# Nanobody replacements against a PTS sugar transporter subunit IIA

The target was PTS sugar transporter subunit IIA from an unclassified Luteococcus, possibly a single domain: MSTVQAPVAGTVRALPGVSDPVFAAEMVGSGAAVEPRPEKQQVTSPMDGTLVKVLPHAFIVHDGTAGVLVHIGINTVTLRGEGFDVLVEEKQQVTAGQPVVGWEPQVAVDHEMDTVVLVCQMETAPGAITPEGVDTEVEQGDPLFTTV

The starting binder was a nanobody, numbered sequentially along its chain: QVQLVESGGGLVQAGGSLRLSCAASGRTSSLWYMGWFRQAPGKEREFVAAINTVFGSTYYADSVKGRFTISRDNAKNTVYLQMNSLKPEDTAVYYCAASDSVSAIIREVSGYDYWGQGTQVTVSS

The predicted pose of the binder on its target:
């Protein structure tokens, strides 16, 4: 079991309230969301592990037993990297809090996209995770949930 | 972009086996799912099987579960559909599909962004 830390500062939300119905139904996995602050920022790894997938808008860190997806915004794959600056390489080892992607949220806002950052333990059943502090503020690195 | 090319279709007797291949090229690192759909004459394109490109998790339509196996090779740019115990009802054009969305609705045509040309499978009785 690993502590999953907030990859961005912001307001914690439960997944069922997010605008993408597949994420909201927790069909990608259970977890949490963070409504980020609007400034240019770095999105960090939520835990120690290996970056098994790295894209401009999303990455997965895997600790040997659990894979955690960080997905930056909704529909942001269609930006094809605009507004994102990948700082790492796929298969690289990372520690919790290490910067992974530089991000300008305004680019998503300009395309009328939701900027919410989704943090899901992949291949977990809906409701498997109860996030900490729903509707409260977190700083980057604060605990969000524990892997199951 | 991503290009998908199917191969391995043909004519086979009921109870026989075929192995379909789908080679992906282009920006394949963006893919989250690859899968197979099929379309029989006069019918809509229907889901057959899918595989997650990162974790290898597999998904099947009820009609093929236990008979078909989807797999991915070590290069991870090619997926296979091993079709065993084939029935005349399996006769269709089989399409390879791929999605660059982690939140794809994997059992629906709308969940996929890239499609192959299709390969004919004919099962004679």

The target site included strands bearing Lys53, Leu55, Ile60 and Leu69, helical residues Val22, Phe23 and Val77, and loop residues Asp20, Met122 and Glu123. All structures and binding outcomes here were computed, not measured. Each mutant was built on and compared with the reference, the best design up to that point.

## Hydrogen-bonding serines of the three loops

When the binder underwent p.Ser29Asp/p.Ser103Arg, its complex was predicted to form less readily. In CDR1, Ser29 had made a backbone hydrogen bond to target Lys53. In CDR3, Ser103 had bonded to target Asp20 while resting against Val22 and Phe23. Arginine complemented Asp20 in charge but may have been too long; no reliable pose emerged to check this.

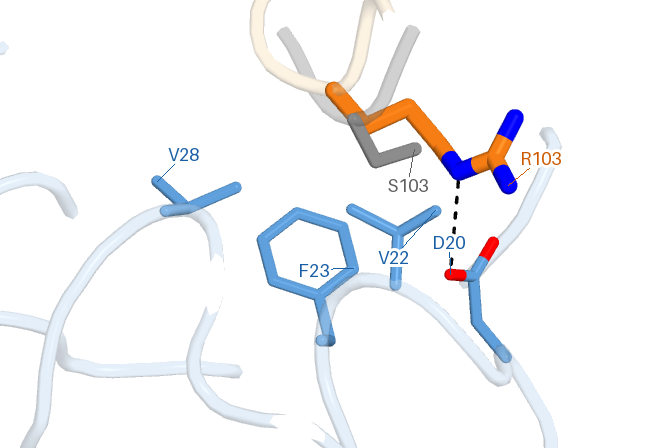
Binder p.Ser103Arg beside target Asp20, Val22 and Phe23, with the old side chain gray, the new one orange and target residues blue. Dashes in these pictures mark polar contacts in a single prediction; a bond that most other predictions lack is treated as absent in the text.

In the presence of p.Thr53Ser/p.Ser57Trp, modelled binding appeared greatly diminished. In CDR2, Thr53 had only grazed target Lys53, whereas Ser57 had hydrogen-bonded to target Glu123. Exchanging that small hydroxyl for an indole was the likelier cause, though the mutant's placement was uncertain.

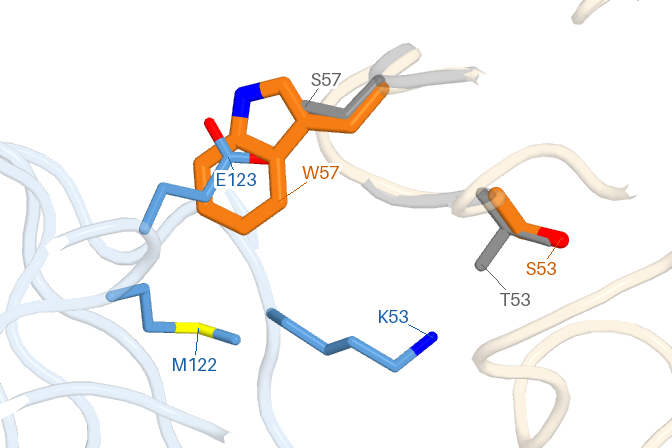
Binder p.Thr53Ser/p.Ser57Trp, laid onto the earlier pose, near target Lys53, Met122 and Glu123.

For p.Ser29Ala/p.Ser103Tyr, predicted binding moved sharply downward, with no dependable pose. Alanine could in principle still make the backbone bond to target Lys53, so suspicion fell on tyrosine crowding target Val22 and Phe23.

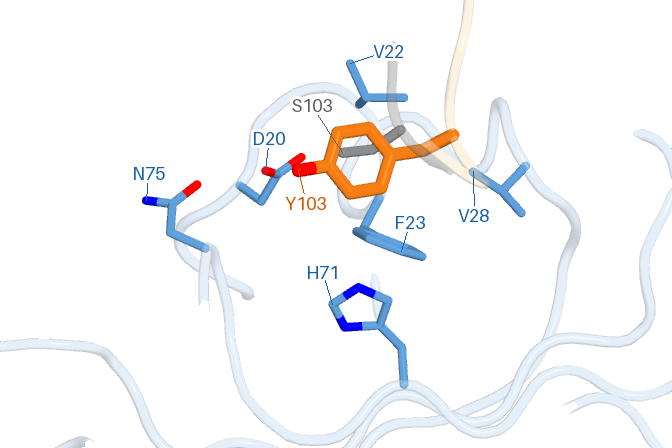
Binder p.Ser103Tyr near target Asp20, Val22 and Phe23.

Assessment of p.Ser29Asn/p.Ser57Asn/p.Ile105Val placed it below the reference in predicted binding. Both serines had made hydrogen bonds, and Ile105 in CDR3 had leaned on target Val22, which a shorter valine might reach less well. Without a settled pose, the replacements could not be separated.

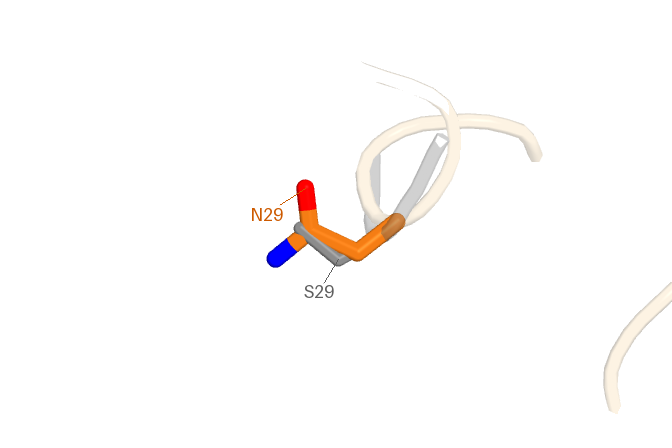
Binder p.Ser29Asn, with no target residue close enough to be drawn.

## CDR1 and CDR3 along the nonpolar face

With p.Ser30Trp/p.Trp32Asp, computed binding deteriorated severely and the binder's placement became uncertain. In CDR1, Ser30 had scarcely reached the target, but Trp32 had covered target Lys53, Leu55, Ile60 and Leu69. A small, charged aspartate was probably a poor cover for this largely hydrophobic patch.

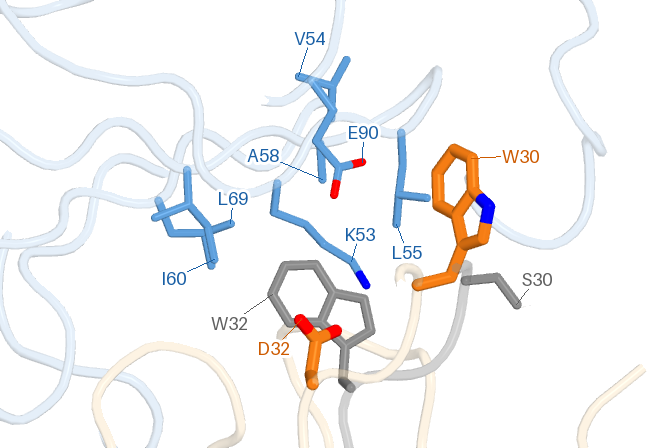
Binder p.Ser30Trp/p.Trp32Asp near target Lys53, Leu55, Ile60 and Leu69.

When p.Tyr59Trp/p.Asp100Phe was introduced, predicted affinity roughly held. Position 59 in CDR2 made no lasting contact with either ring. In CDR3, Asp100 had lain against target Val77, and phenylalanine only brushed it, so the added hydrophobic surface apparently went unused.

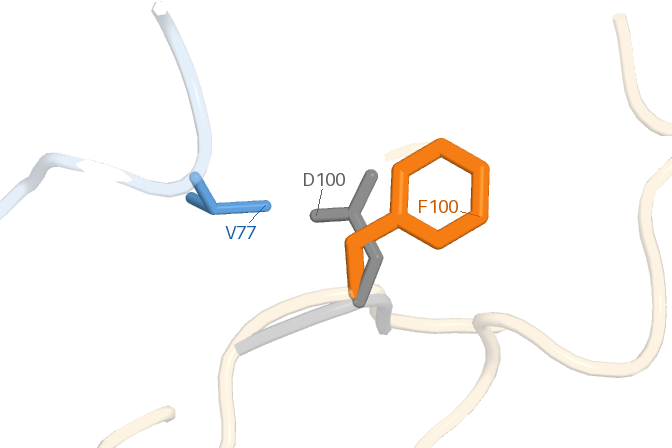
Binder p.Asp100Phe beside target Val77.

Once the binder carried p.Ser57Asn/p.Ser103Trp, its complex was expected to form far less readily. The replacements removed the hydroxyls that had bonded to target Glu123 and Asp20. No convincing pose resulted, but the outcome again suggested little room for a ring at binder position 103.

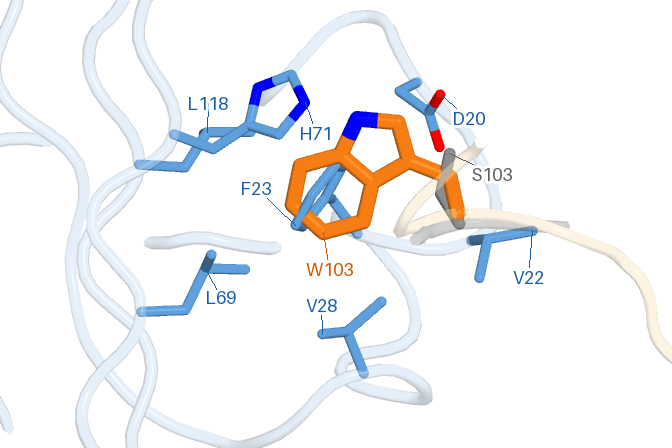
Binder p.Ser103Trp, laid onto the earlier pose, near target Asp20, Val22 and Phe23.

With p.Ser29Asp/p.Ser103Arg/p.Ala104Ser present, modelled binding appeared diminished. Ala104 in CDR3 had made no persistent contact, and serine there did not rescue the pair tried earlier. The pose remained unresolved.

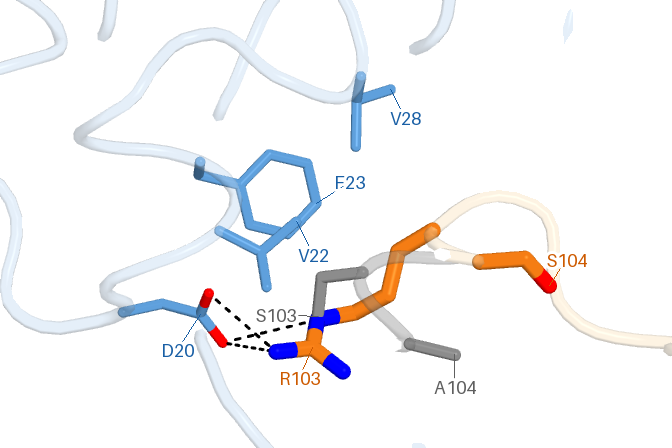
Binder p.Ser103Arg/p.Ala104Ser near target Asp20, Val22 and Phe23.

For p.Ser30Trp/p.Ser103Thr, the predicted direction was steeply upward, and this mutant became the reference. Where Ser30 had hardly touched the target, tryptophan spread over Leu55, Pro56, Val77 and Arg80. Thr103 kept contact with target Val22 and Phe23 but lacked the bond to Asp20, and binder Val102 loosened from Phe23. The newly buried indole therefore seemed the likelier source of the gain. Its earlier appearance had coincided with removal of Trp32, which probably masked any benefit.

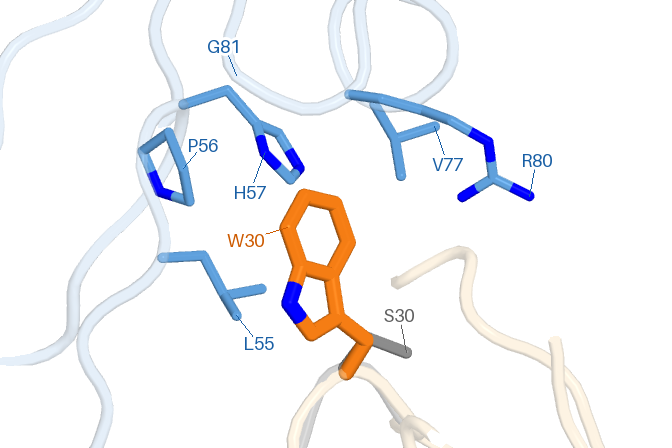
Binder p.Ser30Trp near target Leu55, Pro56, Val77 and Arg80.

Modelling put p.Trp32Asp/p.Asp100His far below the new reference, without a credible pose. Asp100 had by now only skimmed target Val77, while Trp32 still lay on Lys53, Leu55 and Ile60. Losing that ring was again the plausible explanation.

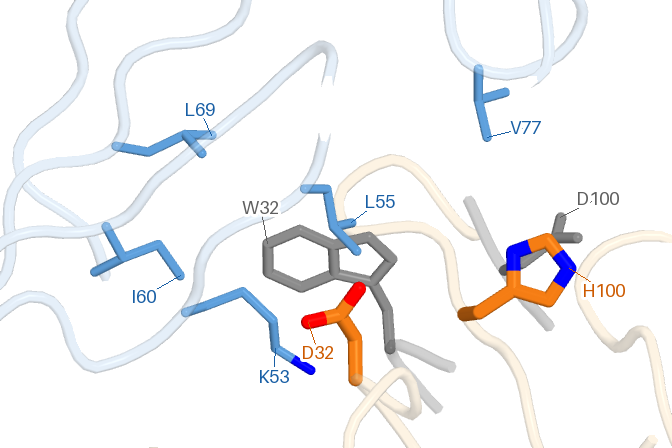
Binder p.Trp32Asp/p.Asp100His near target Lys53, Leu55, Ile60 and Val77.

Under p.Trp30Ser/p.Trp32Phe/p.Ser57Arg, predicted binding deteriorated greatly, and no clear pose formed. The mutant gave up the ring over target Pro56 and Val77, shrank the one over Ile60, and replaced the hydroxyl bonded to Glu123. Any charge attraction from arginine was apparently insufficient, and phenylalanine could not be judged separately.

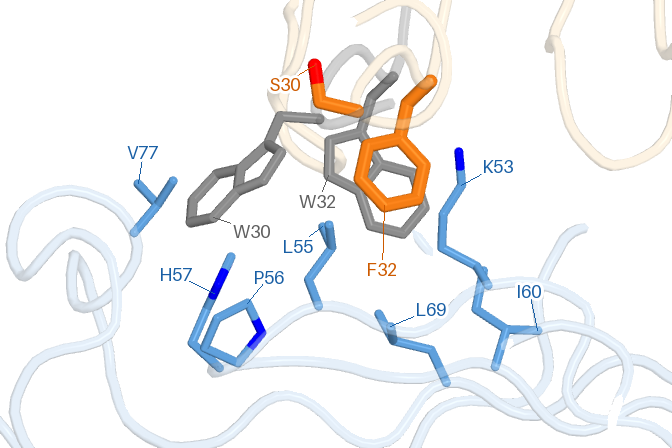
Binder p.Trp30Ser/p.Trp32Phe near target Leu55, Pro56, Ile60 and Val77.

## CDR2 and CDR3 around target Lys53, Glu123 and Asp20

When p.Thr53Ile/p.Val54Asp/p.Val102Ser went into the binder, predicted affinity fell steeply. Asp54 kept valine's contact with target Lys53 and added a salt bridge, and binder Trp32 gained Ala58 and Leu69. However, Ile53 made no stable contact, and binder Ser29 lost its backbone bond to Lys53. Ser102 no longer even grazed target Leu69 or Met122. Those losses, with a polar group placed on a nonpolar surface, may have outweighed the charge pair.

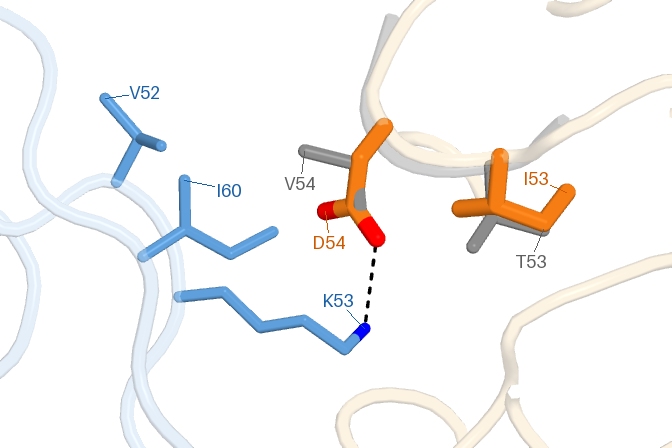
Binder p.Thr53Ile/p.Val54Asp near target Val52, Lys53 and Ile60.

After p.Trp30Ser/p.Phe55Leu, the complex was predicted to form much less readily. Ser30 merely brushed target Lys53, abandoning the patch tryptophan had covered. Leu55 in CDR2 retained target Met122 and Glu123 but lost Ile60. New contacts from binder Val54 to target Val52, and from binder Tyr59 to Glu123, did not compensate. The result supported the inferred value of Trp30.

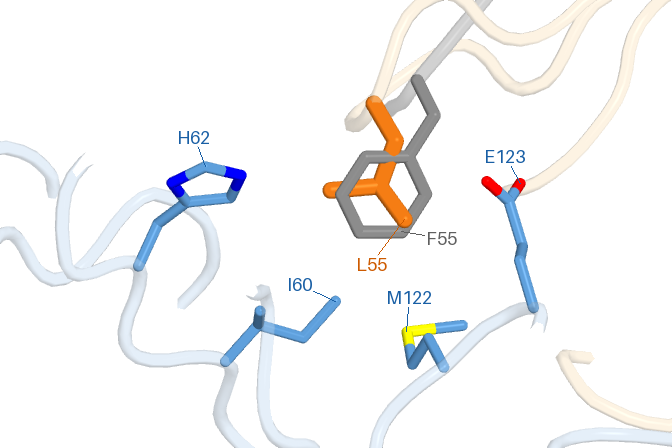
Binder p.Phe55Leu near target Ile60, Met122 and Glu123.

In the presence of p.Asn52Met/p.Val54Glu/p.Phe55Tyr, modelled binding appeared enhanced, and the reference took on all three. Met52 reached target Met122, where asparagine had made no regular contact. Glu54 formed a salt bridge with target Lys53, despite lying near the like-charged Glu90. Tyr55 kept phenylalanine's partners and added target His62 and Gly67, while binder Trp32 gained Ala58 and Leu69. Broader packing and charge pairing could both have contributed.

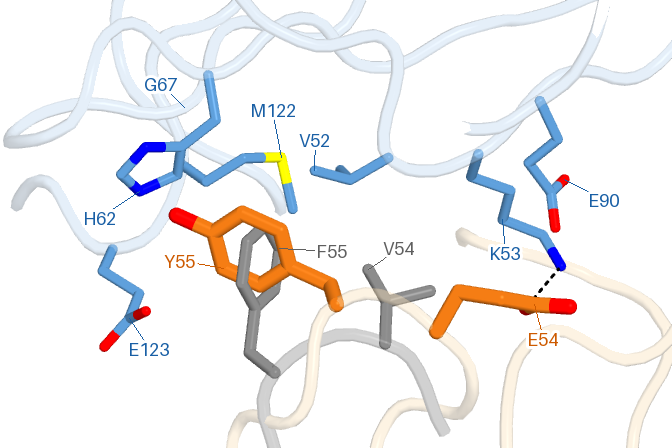
Binder p.Val54Glu/p.Phe55Tyr near target Lys53, His62, Gly67, Glu90 and Glu123.

For p.Asp100Met/p.Thr103Asn, predicted binding moved upward, and both were carried into the reference. Met100, like aspartate, only skirted target Val77. Asn103 restored the hydrogen bond to target Asp20 while keeping Val22 and Phe23, and binder Val102 settled against Leu69. A compact amide seemed to suit this mixed polar and nonpolar spot, though its effect was not isolated.

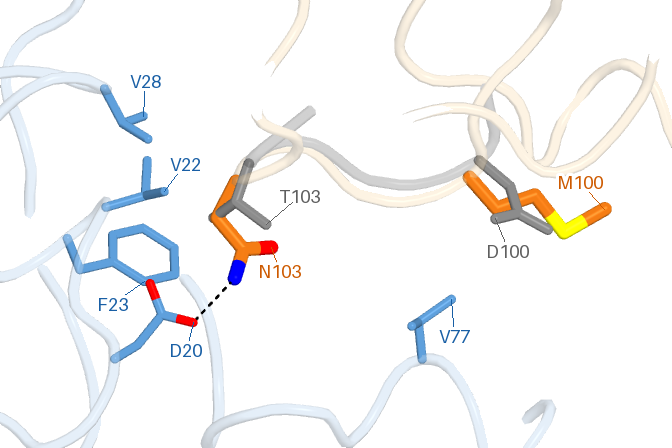
Binder p.Asp100Met/p.Thr103Asn near target Asp20, Val22, Phe23 and Val77.

Prediction placed p.Met52Leu/p.Tyr55Leu/p.Ser57Asn about level with the reference, which was retained. Leu55 kept only target Met122, Asn57 touched Glu123 without serine's hydrogen bond, and binder Thr53 lost a bond to target Lys53. Meanwhile Leu52 added Glu123 to its Met122 contact, and binder Tyr59 bonded to Glu123. These gains may have offset the losses, though the contacts did not fully explain the tie.

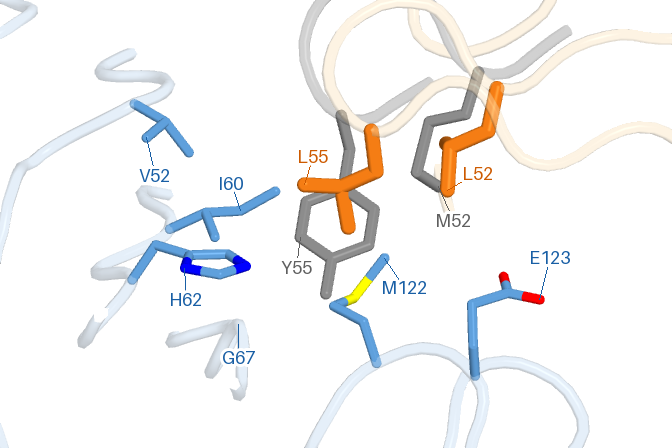
Binder p.Met52Leu/p.Tyr55Leu near target Ile60, His62, Met122 and Glu123.

With p.Tyr55Trp/p.Ser57Tyr, computed binding deteriorated sharply. Trp55 hydrogen-bonded to target Glu123 but lost Gly67, and Tyr57 lay against Glu123 without serine's bond. Binder Met52, Thr53 and Trp32 lost their holds on target Met122, Lys53 and Ala58, respectively. Two enlarged side chains may have displaced CDR2, at a cost that closer CDR3 packing on target Phe23 and Asp20 did not repay.

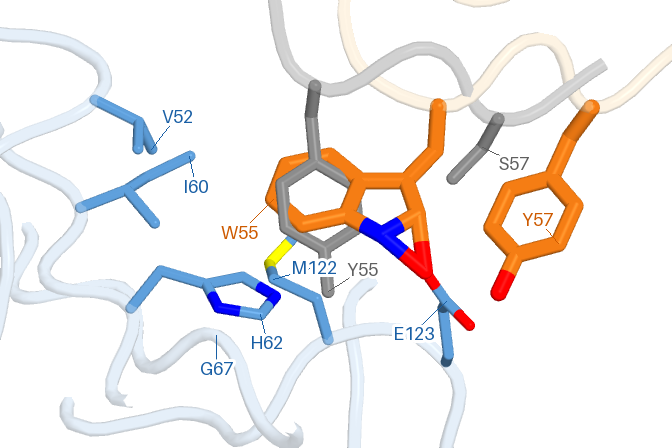
Binder p.Tyr55Trp/p.Ser57Tyr near target His62, Gly67, Met122 and Glu123.

## The interface as a whole

The best design carried p.Ser30Trp/p.Asn52Met/p.Val54Glu/p.Phe55Tyr/p.Asp100Met/p.Ser103Asn. Its predicted binding far exceeded that of the start, and its interface was modelled with confidence.

Final sequence: QVQLVESGGGLVQAGGSLRLSCAASGRTSWLWYMGWFRQAPGKEREFVAAIMTEYGSTYYADSVKGRFTISRDNAKNTVYLQMNSLKPEDTAVYYCAASMSVNAIIREVSGYDYWGQGTQVTVSS

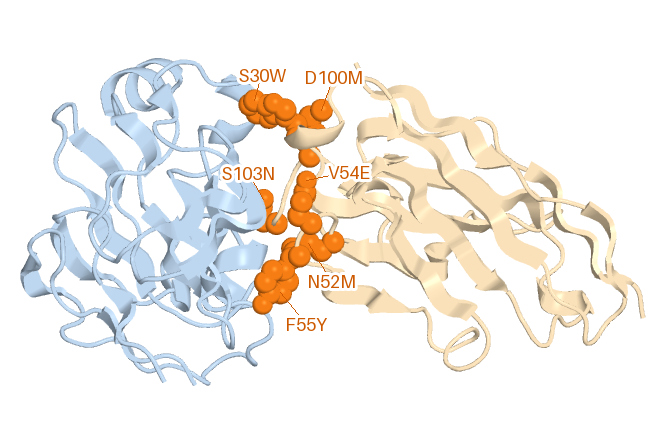
The final complex, with the target pale blue, the binder pale orange and side chains differing from the start as orange spheres.

The predictions favored two broad aromatic side chains in CDR1: Trp30 over target Leu55, Pro56, Val77 and Arg80, and Trp32 over the strands bearing Ile60 and Leu69. Target Lys53 was held by backbone bonds from binder Ser29 and Leu31, a hydrogen bond from Thr53 and a salt bridge from Glu54, although an acid at 54 did not guarantee a gain.

In CDR2, they favored a nonpolar residue at 52 against target Met122, tyrosine at 55 and a small polar residue at 57 beside Glu123; leucines at 52 and 55 with Asn57 did about as well. In CDR3, they favored keeping Val102 against target Leu69 and a compact hydrogen-bond donor at 103 for Asp20. Position 100 showed no clear preference.

Every mutant with aspartate at 32, a return to serine at 30, or arginine or an aromatic ring at 57 or 103 was predicted to bind more weakly. These replacements always had companions, but the predictions favored avoiding them.